Side-chain substitutions in a nanobody designed against toxin ParE1/3/4

The largely helical site considered here, on toxin ParE1/3/4 from Devosia enhydra, mixes basic, acidic and nonpolar side chains. A binder must cover the nonpolar surface without stripping water from charges that it cannot pair. Every structure and binding outcome described here is a computational prediction, not a measurement.

Target sequence: MRLRTSLPAKTDIKRLYRASILNFGLAQADRYYDGLDRHLQHIARFPSYGTLRPDLGNLRLSRYGSHHVIYRVDENEIVVLRVLHGHQDVGDAF

Starting nanobody (VHH): QVQLVESGGGLVQVGGSLRLSCVVSGSSFRRSLIGWYRQAPGKRREMVADILSRFVIDYAGSVKGRFTISRDNAKKTSYLQMNNVKPEDTGVYYCRLIGRYDYWGQGTQVTVSS

Predicted complex (target, then binder):
């Protein structure tokens, strides 16, 4: 299934990547976000992989490392809505 | 030492196409955030496009649908394909690598003639 990232999700990923470089260095940041790319490819193949949250409008949450990938499965595509640190309240982000 | 070298700039007619290249040396290019920026005379440098991965690509509204950013990790190269160029696309185009510090190339001039 086609996977698309929303503008907020792109902003989340770029911000977290920059912070990871500053905190952990370029090599570690590259490895982590390479794995995030593979995780998104996995979701594209298996759209039901993340936990369904009916209480949040049927969004799905998938954990990758210290982050949650929050996405919606539409009729013909997957939309990644946010990528948030695991301590953030997902409900407050929506 | 990280170095960025832009190429492919020049004179192009309105409605034409041009492909810019940015070759990066001295760094792991693989998942680096690479951006293309431009600066017209008397204006601030503005983002044109950036790419982190095939899922994380962004464009300025003024170029969306006309420009395409890509990368070839084997060649450590980012490309900016500019199609249907307009006079407002005239400027110096810079490649940017986001690391611990920002790294910039020297720029390549693009001039759109009517």
């Amino acid at each position: 299934m086609r996977l698309r990232t929303s503008l907020p999700a792109k902003t989340d990923i770029k911000r977290l990547y920059r912070a990871s470089i500053l905190n952990f260095g370029l090599a570690q940041a590259d490895r982590y976000y390479d794995g995030l790319d593979r995780h998104l490819q996995h979701i594209a193949r298996f759209p039901s992989y993340g936990t369904l949250r009916p209480d949040l409008g049927n969004l799905r949450l998938s954990r990758y490392g210290s982050h949650h990938v929050i996405y919606r499965v539409d009729e013909n595509e997957i939309v990644v809505l946010r990528v948030l640190h695991g301590h953030q309240d997902v409900g407050d982000a929506f | 030492q990280v170095q960025l070298v832009e190429s492919g700039g020049g004179l192009v007619q309105v409605g034409g196409s041009l492909r810019l290249s940015c070759v990066v040396s001295g760094s792991s290019f693989r998942r680096s955030l690479i951006g293309w920026y431009r600066q017209a005379p008397g204006k601030r440098r503005e983002m044109v496009a950036d790419i982190l991965s095939r899922f994380v690509i962004d464009y300025a509204g003024s170029v969306k649908g006309r420009f395409t950013i890509s990368r070839d990790n084997a060649k450590k190269t980012s490309y900016l394909q500019m199609n249907n160029v307009k006079p407002e696309d005239t400027g110096v185009y810079y490649c940017r690598l986001i690391g611990r510090y920002d790294y910039w190339g020297q720029g390549t001039q693009v001039t759109v003639s009517s």

Residues are numbered sequentially along each chain, not by an antibody scheme. In the starting model, the binder's CDR1 loop meets target Tyr17, Asp30 and Asp34. CDR2 reaches target Lys10 and Lys14 and a patch around Leu3 and Leu40, while CDR3 lies against target Arg18. Each design is made from the best design so far and compared with it, and substitutions are carried forward only where stated.

Asp50Tyr + Phe55Tyr ranks far lower than the starting design. Binder Asp50 originally forms a salt bridge with target Lys14, and binder Phe55 rests against target Leu3, Asp37, Leu40 and Gln41. The variant cannot be placed reliably. Either the lost charge or a hydroxyl added to a partly nonpolar patch could be responsible.

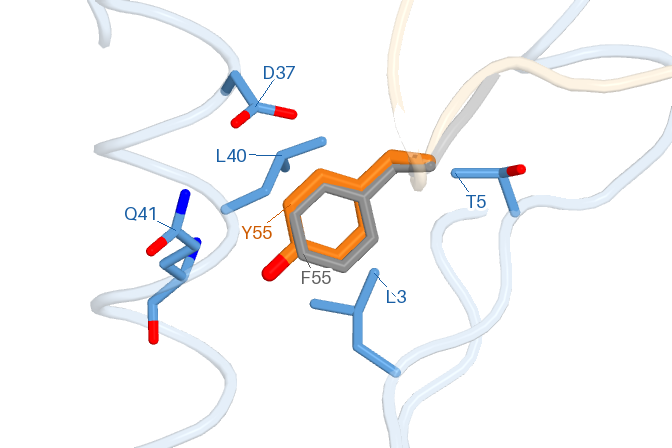
Phe55Tyr laid onto the earlier pose, with the old side chain gray, the new one orange, and target Leu3, Thr5, Asp37, Leu40 and Gln41 blue. These views use one predicted model apiece and draw its polar contacts as dashes; the text goes by what most predictions agree on, which may be fewer bonds.

With Arg31Asn, the design ranks far lower. Binder Arg31 pairs with target Asp34, lies against Asp30 and makes a backbone hydrogen bond to Tyr17. The variant has no dependable binding mode, which suggests that a short, neutral amide cannot replace arginine in this sequence.

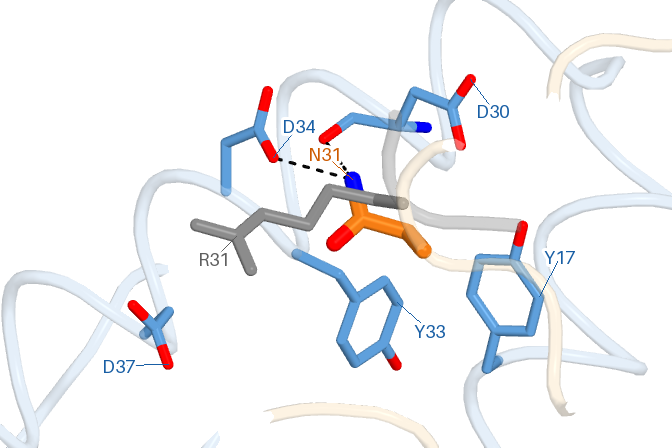
Arg31Asn with target Tyr17, Asp30, Tyr33, Asp34 and Asp37.

Leu33Trp ranks higher and is carried forward. Both side chains lie against target Lys14 and Tyr17, but the broad indole probably covers the lysine's hydrocarbon stem and the tyrosine ring more fully. The gain comes even though binder Arg30 loses its salt bridge to target Asp34 and sits near the like charge of target Arg31.

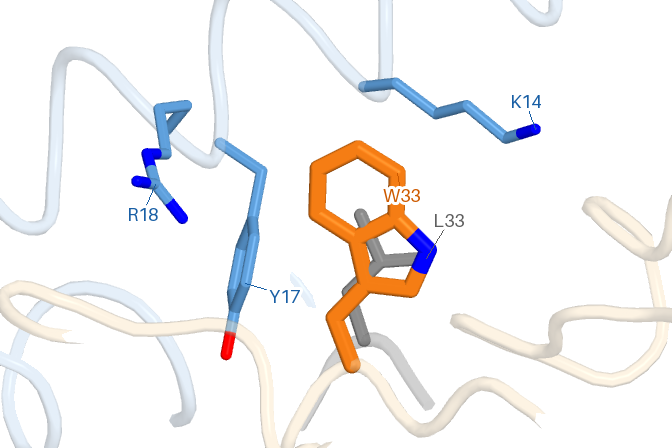
Leu33Trp with target Lys14, Tyr17 and Arg18.

In CDR3, Arg100Ile ranks lower than the Leu33Trp design. Arginine hydrogen-bonds to the backbone of target Ile21 and Leu22 and leans on Leu22, whereas isoleucine offers only nonpolar contact with Ile21. The missing hydrogen bonds may contribute, although binder Val56 also leaves target Lys10 and binder Leu52 reaches target Tyr33.

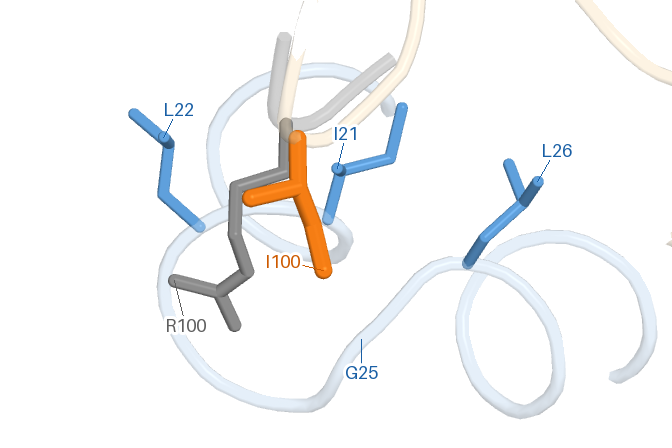
Arg100Ile with target Ile21, Leu22, Gly25 and Leu26.

The design carrying Ile57Val + Asp102Leu ranks far lower, and its placement is uncertain. Binder Ile57 bonds to target Lys10 through its backbone, as valine could in principle. Binder Asp102 forms a salt bridge with target Arg18, which leucine cannot do. The lost charge is the likelier cause, but neither substitution is tested alone.

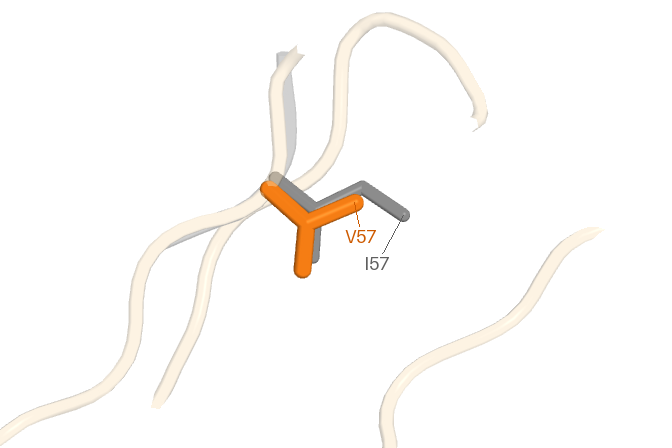
Ile57Val, with no target residue near enough to draw.

Leu52Met + Ile98Gln ranks lower. The binder shifts, and its residue 52 moves from target Tyr17 to Tyr33 and Asp37. Binder residue 98 trades faint contact with target Tyr17, Arg18 and Ile21 for a brush with Lys14. Binder Trp33 leaves target Tyr17 and binder Asp50 loses target Lys14, which may outweigh gains such as a salt bridge from binder Arg31 to target Asp30.

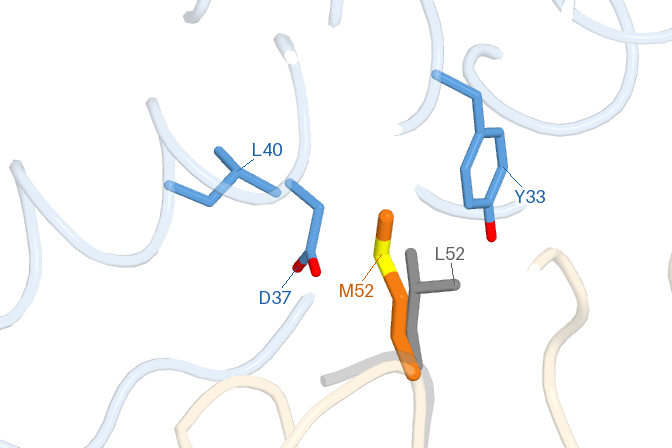
Leu52Met with target Tyr33, Asp37 and Leu40, the old binder laid onto the new pose.

Asp58Glu + Ile98Ala gives a design that ranks far lower. Binder Asp58 pairs with target Lys10 and Lys14, while binder Ile98 only grazes the surface. No credible complex emerges for the variant. Glutamate may carry the charge too far out, or alanine may leave CDR3 poorly supported.

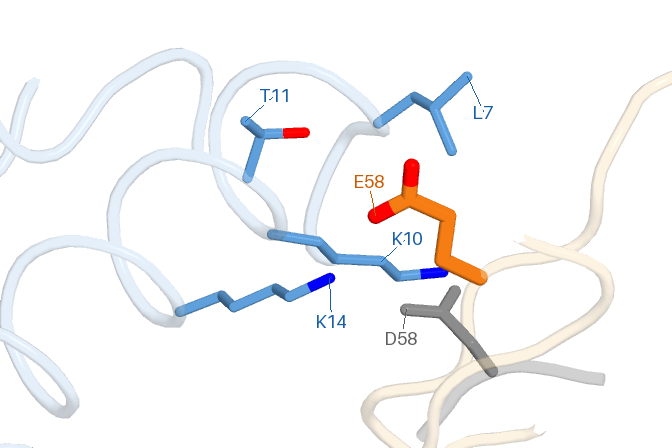
Asp58Glu with target Leu7, Lys10, Thr11 and Lys14.

On its own, Asp50Thr ranks far lower. Threonine is similar in size to aspartate but cannot form its salt bridge with target Lys14, and the binder no longer docks convincingly. This points to a need for negative charge here, consistent with the design containing Asp50Tyr.

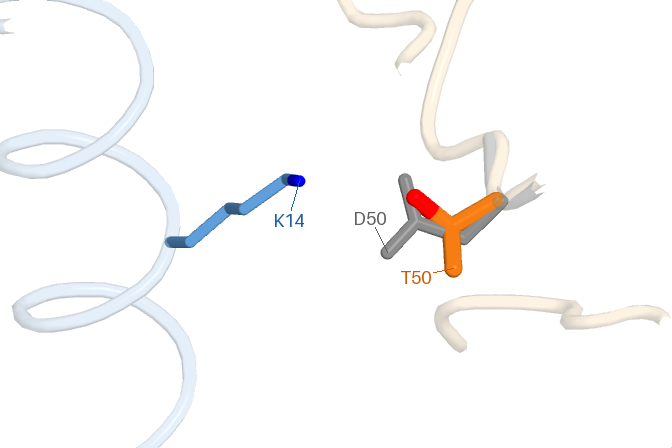
Asp50Thr laid onto the earlier pose, with target Lys14.

Arg31Ile + Val56Leu ranks about level with the best design so far and is not kept. Binder residue 31 gives up target Asp30 and Asp34, and binder residue 56 exchanges target Lys14 for Thr5 while retaining Lys10 and Ile13. Salt bridges from binder Arg30 to target Asp34 and from binder Arg54 to target Asp37 appear and may offset the losses.

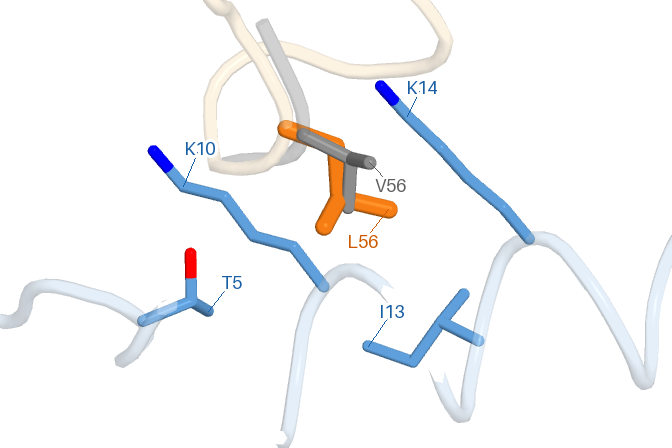
Val56Leu with target Thr5, Lys10, Ile13 and Lys14.

With Ser53Pro + Arg100Asp, the design ranks far lower and has no well-defined pose. Proline removes the hydroxyl that bonds to target Asp37 and constrains CDR2. Aspartate cannot donate arginine's hydrogen bonds to the backbone of target Ile21 and Leu22. Either change could account for the drop.

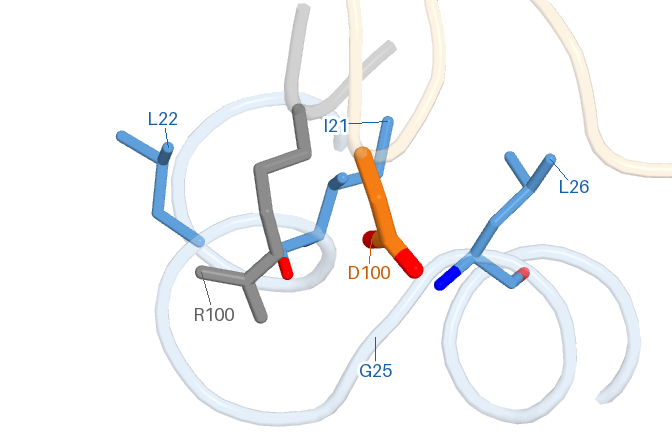
Arg100Asp laid onto the earlier pose, with target Ile21, Leu22, Gly25 and Leu26.

Ser32Lys + Phe55Leu ranks far lower. Binder Ser32 lightly touches target Tyr17 and Asp30, where lysine may lack room, and leucine may cover the patch at target Leu3 and Leu40 less well than a phenyl ring. The variant's contacts are too uncertain to distinguish these explanations.

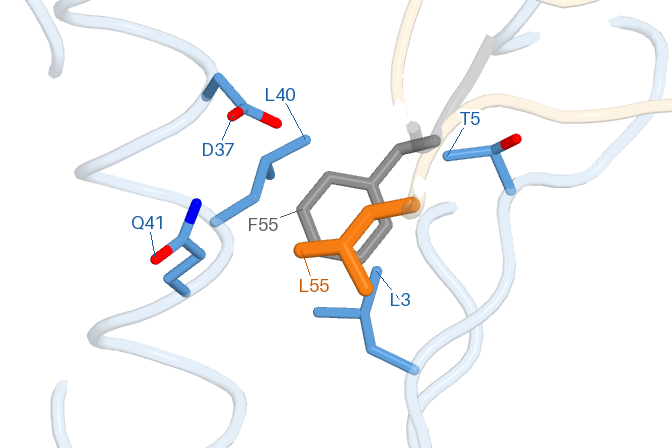
Phe55Leu with target Leu3, Thr5, Asp37, Leu40 and Gln41.

In CDR1, Phe29Val + Arg30Lys ranks higher, and both substitutions join Leu33Trp. Binder Phe29 has no consistent target contact, whereas valine settles against target Leu26. Binder Lys30 skims target Asp30 and avoids its predecessor's approach to target Arg31. Added nonpolar contact and reduced repulsion may both help, despite binder Arg100 losing its hydrogen bond to target Leu22.

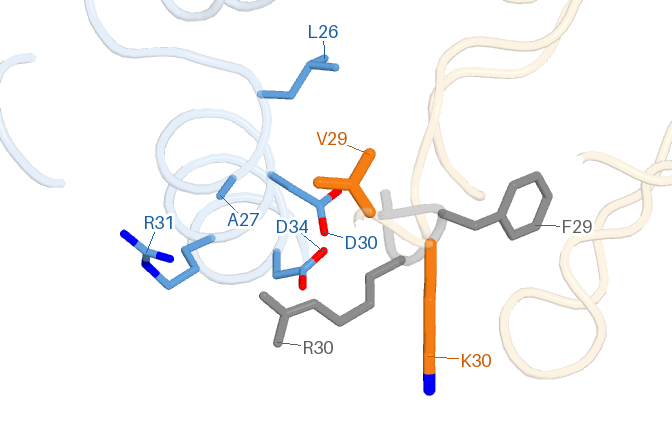
Phe29Val + Arg30Lys with target Leu26, Ala27, Asp30, Arg31 and Asp34.

Leu52Gly + Phe55Ser ranks far lower than this new best. Binder Leu52 had covered target Lys14, Tyr17 and Tyr33, and binder Phe55 the patch at target Leu3 and Leu40, with a backbone hydrogen bond to Thr5. Neither replacement holds a lasting contact. The binder shifts, and its Val29 and Trp33 leave target Leu26 and Tyr17, respectively. Nonpolar bulk in CDR2 thus seems to help fix the orientation.

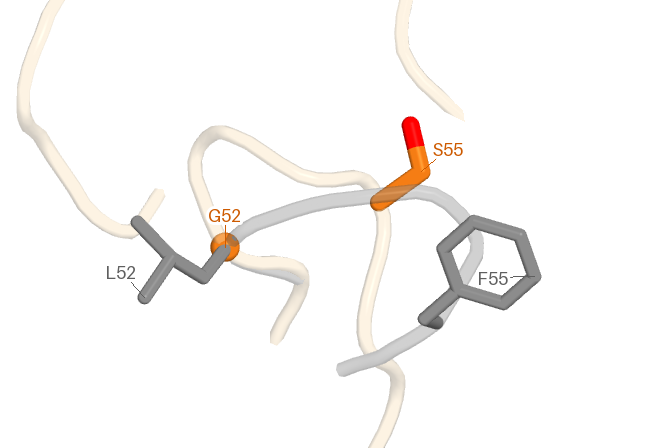
Leu52Gly + Phe55Ser, the old binder laid onto the new pose, with no target residue near enough to draw.

The design with Arg31Asn + Ile98Val ranks higher, and both substitutions are kept. Binder residue 31 loses its contacts with target Asp30 and Asp34, while binder Val98 rests against target Arg18, which isoleucine only grazed. Because Arg31Asn alone ranked far lower in the starting sequence, its effect appears to depend on context. Val98 or the earlier CDR1 substitutions may compensate, but the contacts do not settle which.

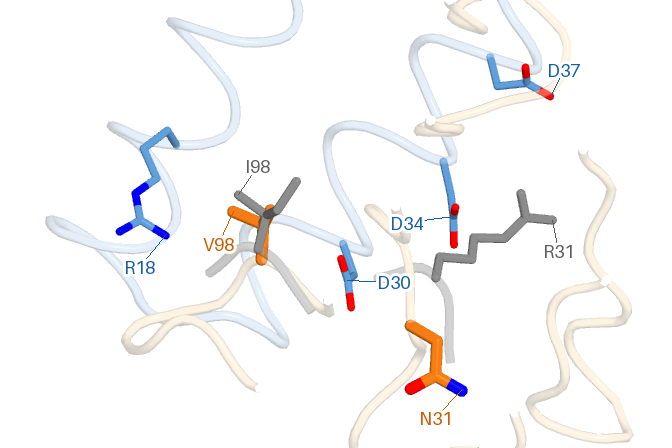
Arg31Asn + Ile98Val with target Arg18, Asp30, Asp34 and Asp37.

Lys30Arg + Gly99Asn ranks far lower, with no trustworthy placement. In the best design so far, binder Lys30 forms a salt bridge with target Asp34, and binder Gly99 brushes target Arg18 and Ile21. Arginine keeps the charge and was accommodated in earlier designs, so suspicion falls on the replacement of glycine, although this pair cannot isolate it.

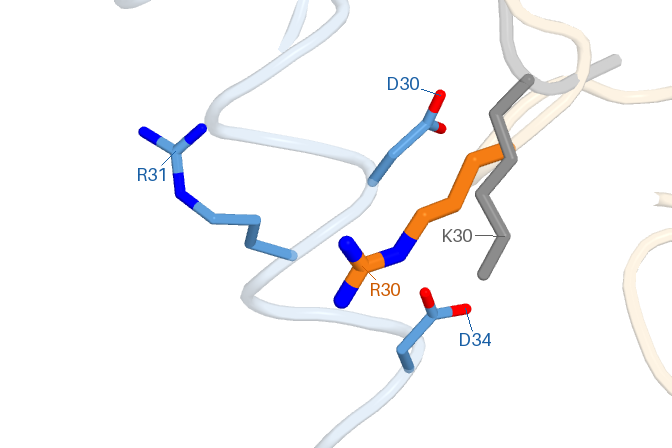
Lys30Arg laid onto the earlier pose, with target Asp30, Arg31 and Asp34.

After Ile57His, the design ranks lower. The backbone hydrogen bond to target Lys10 survives, but binder Leu52 loses contact with target Lys14. The effect is probably indirect, perhaps because a beta-branched side chain better supports the local backbone.

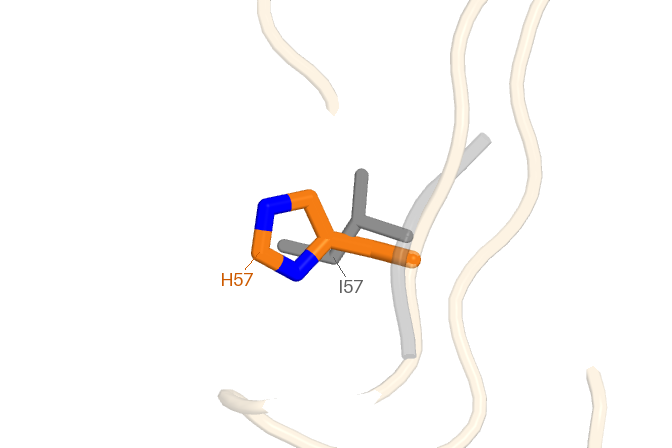
Ile57His, with no target residue near enough to draw.

Ser32Lys alone ranks far lower. Binder Ser32 now lies against target Tyr17 and hydrogen-bonds to target Asp30, whereas the lysine variant finds no reliable position. Its length probably costs more than its charge gains near the aspartate. This substitution could also explain the earlier Ser32Lys + Phe55Leu result, leaving the effect of Phe55Leu unknown.

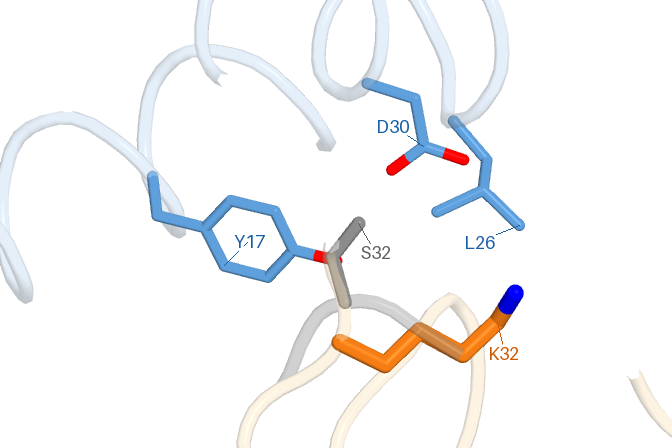
Ser32Lys with target Tyr17, Leu26 and Asp30.

In CDR2, Leu52Lys ranks far lower. Leucine nestles against target Lys14 and Tyr17, but lysine merely skims target Tyr33 and Asp37 in a shifted pose. Binder Val56 loses target Ile13 and Lys14, and binder Phe55 loses target Asp37. A positive charge is probably unwelcome in this nonpolar space beside target Lys14.

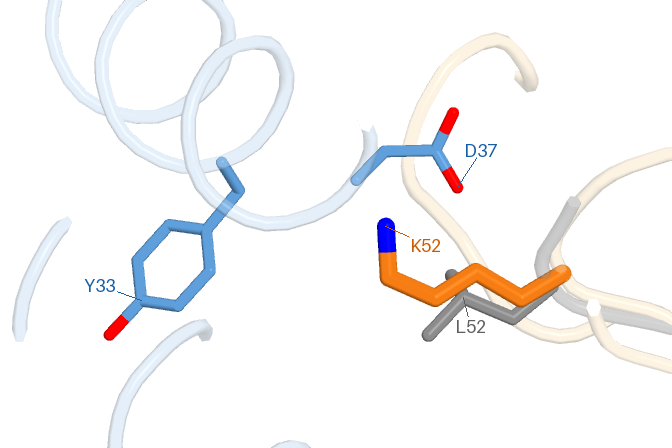
Leu52Lys with target Tyr33 and Asp37, the old binder laid onto the new pose.

With Gly99Ile, the design ranks far lower and cannot be positioned with confidence. Glycine makes only glancing contact with target Arg18 and Ile21, so lost contacts explain little. As may hold for Gly99Asn, a side chain could crowd the target or prevent a loop conformation that glycine allows.

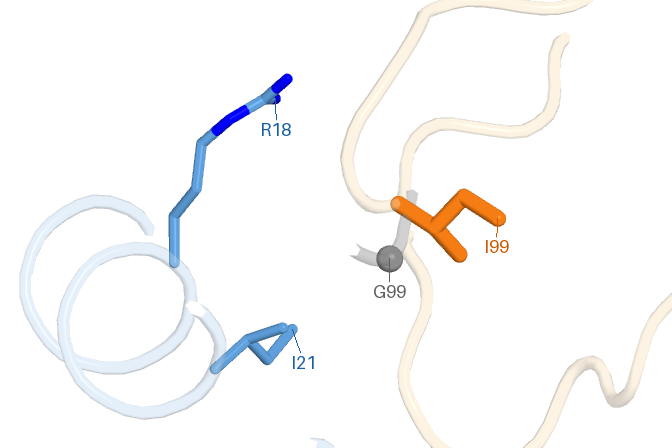
Gly99Ile with target Arg18 and Ile21.

The best design overall carries Phe29Val + Arg30Lys + Arg31Asn + Leu33Trp + Ile98Val. It ranks far higher than the starting design, and its interface is predicted with moderate confidence.

Final sequence: QVQLVESGGGLVQVGGSLRLSCVVSGSSVKNSWIGWYRQAPGKRREMVADILSRFVIDYAGSVKGRFTISRDNAKKTSYLQMNNVKPEDTGVYYCRLVGRYDYWGQGTQVTVSS

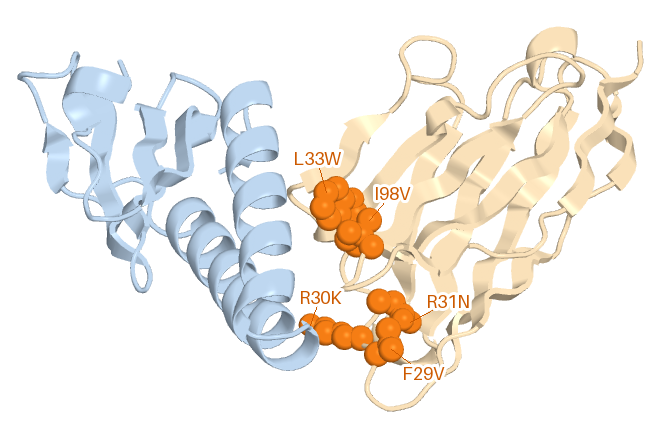
The whole final complex, with the target pale blue, the binder pale orange and the side chains that differ from the start as orange spheres.

For this target, the predictions favor nonpolar packing flanked by matched charges. Binder Trp33 and Leu52 cover target Lys14 and Tyr17, and the tryptophan is the only improvement traced to a single substitution. Binder Phe55 covers the patch at target Leu3 and Leu40, and an aliphatic residue at binder position 56 meets target Lys10 and Ile13. Aspartates at binder positions 50, 58 and 102 answer target Lys10, Lys14 and Arg18, with the most direct evidence at position 50.

Around these, the favored binder has valines at 29 and 98 against target Leu26 and Arg18, and lysine at 30 near target Asp34, although each arrived with another substitution. It retains Ile57 and Arg100, while its position 31 can do without arginine in some contexts. The predictions argue against neutralizing binder Asp50, placing a positive charge at 52, removing bulk from 52 and 55 together, or putting large side chains in place of Ser32 or Gly99.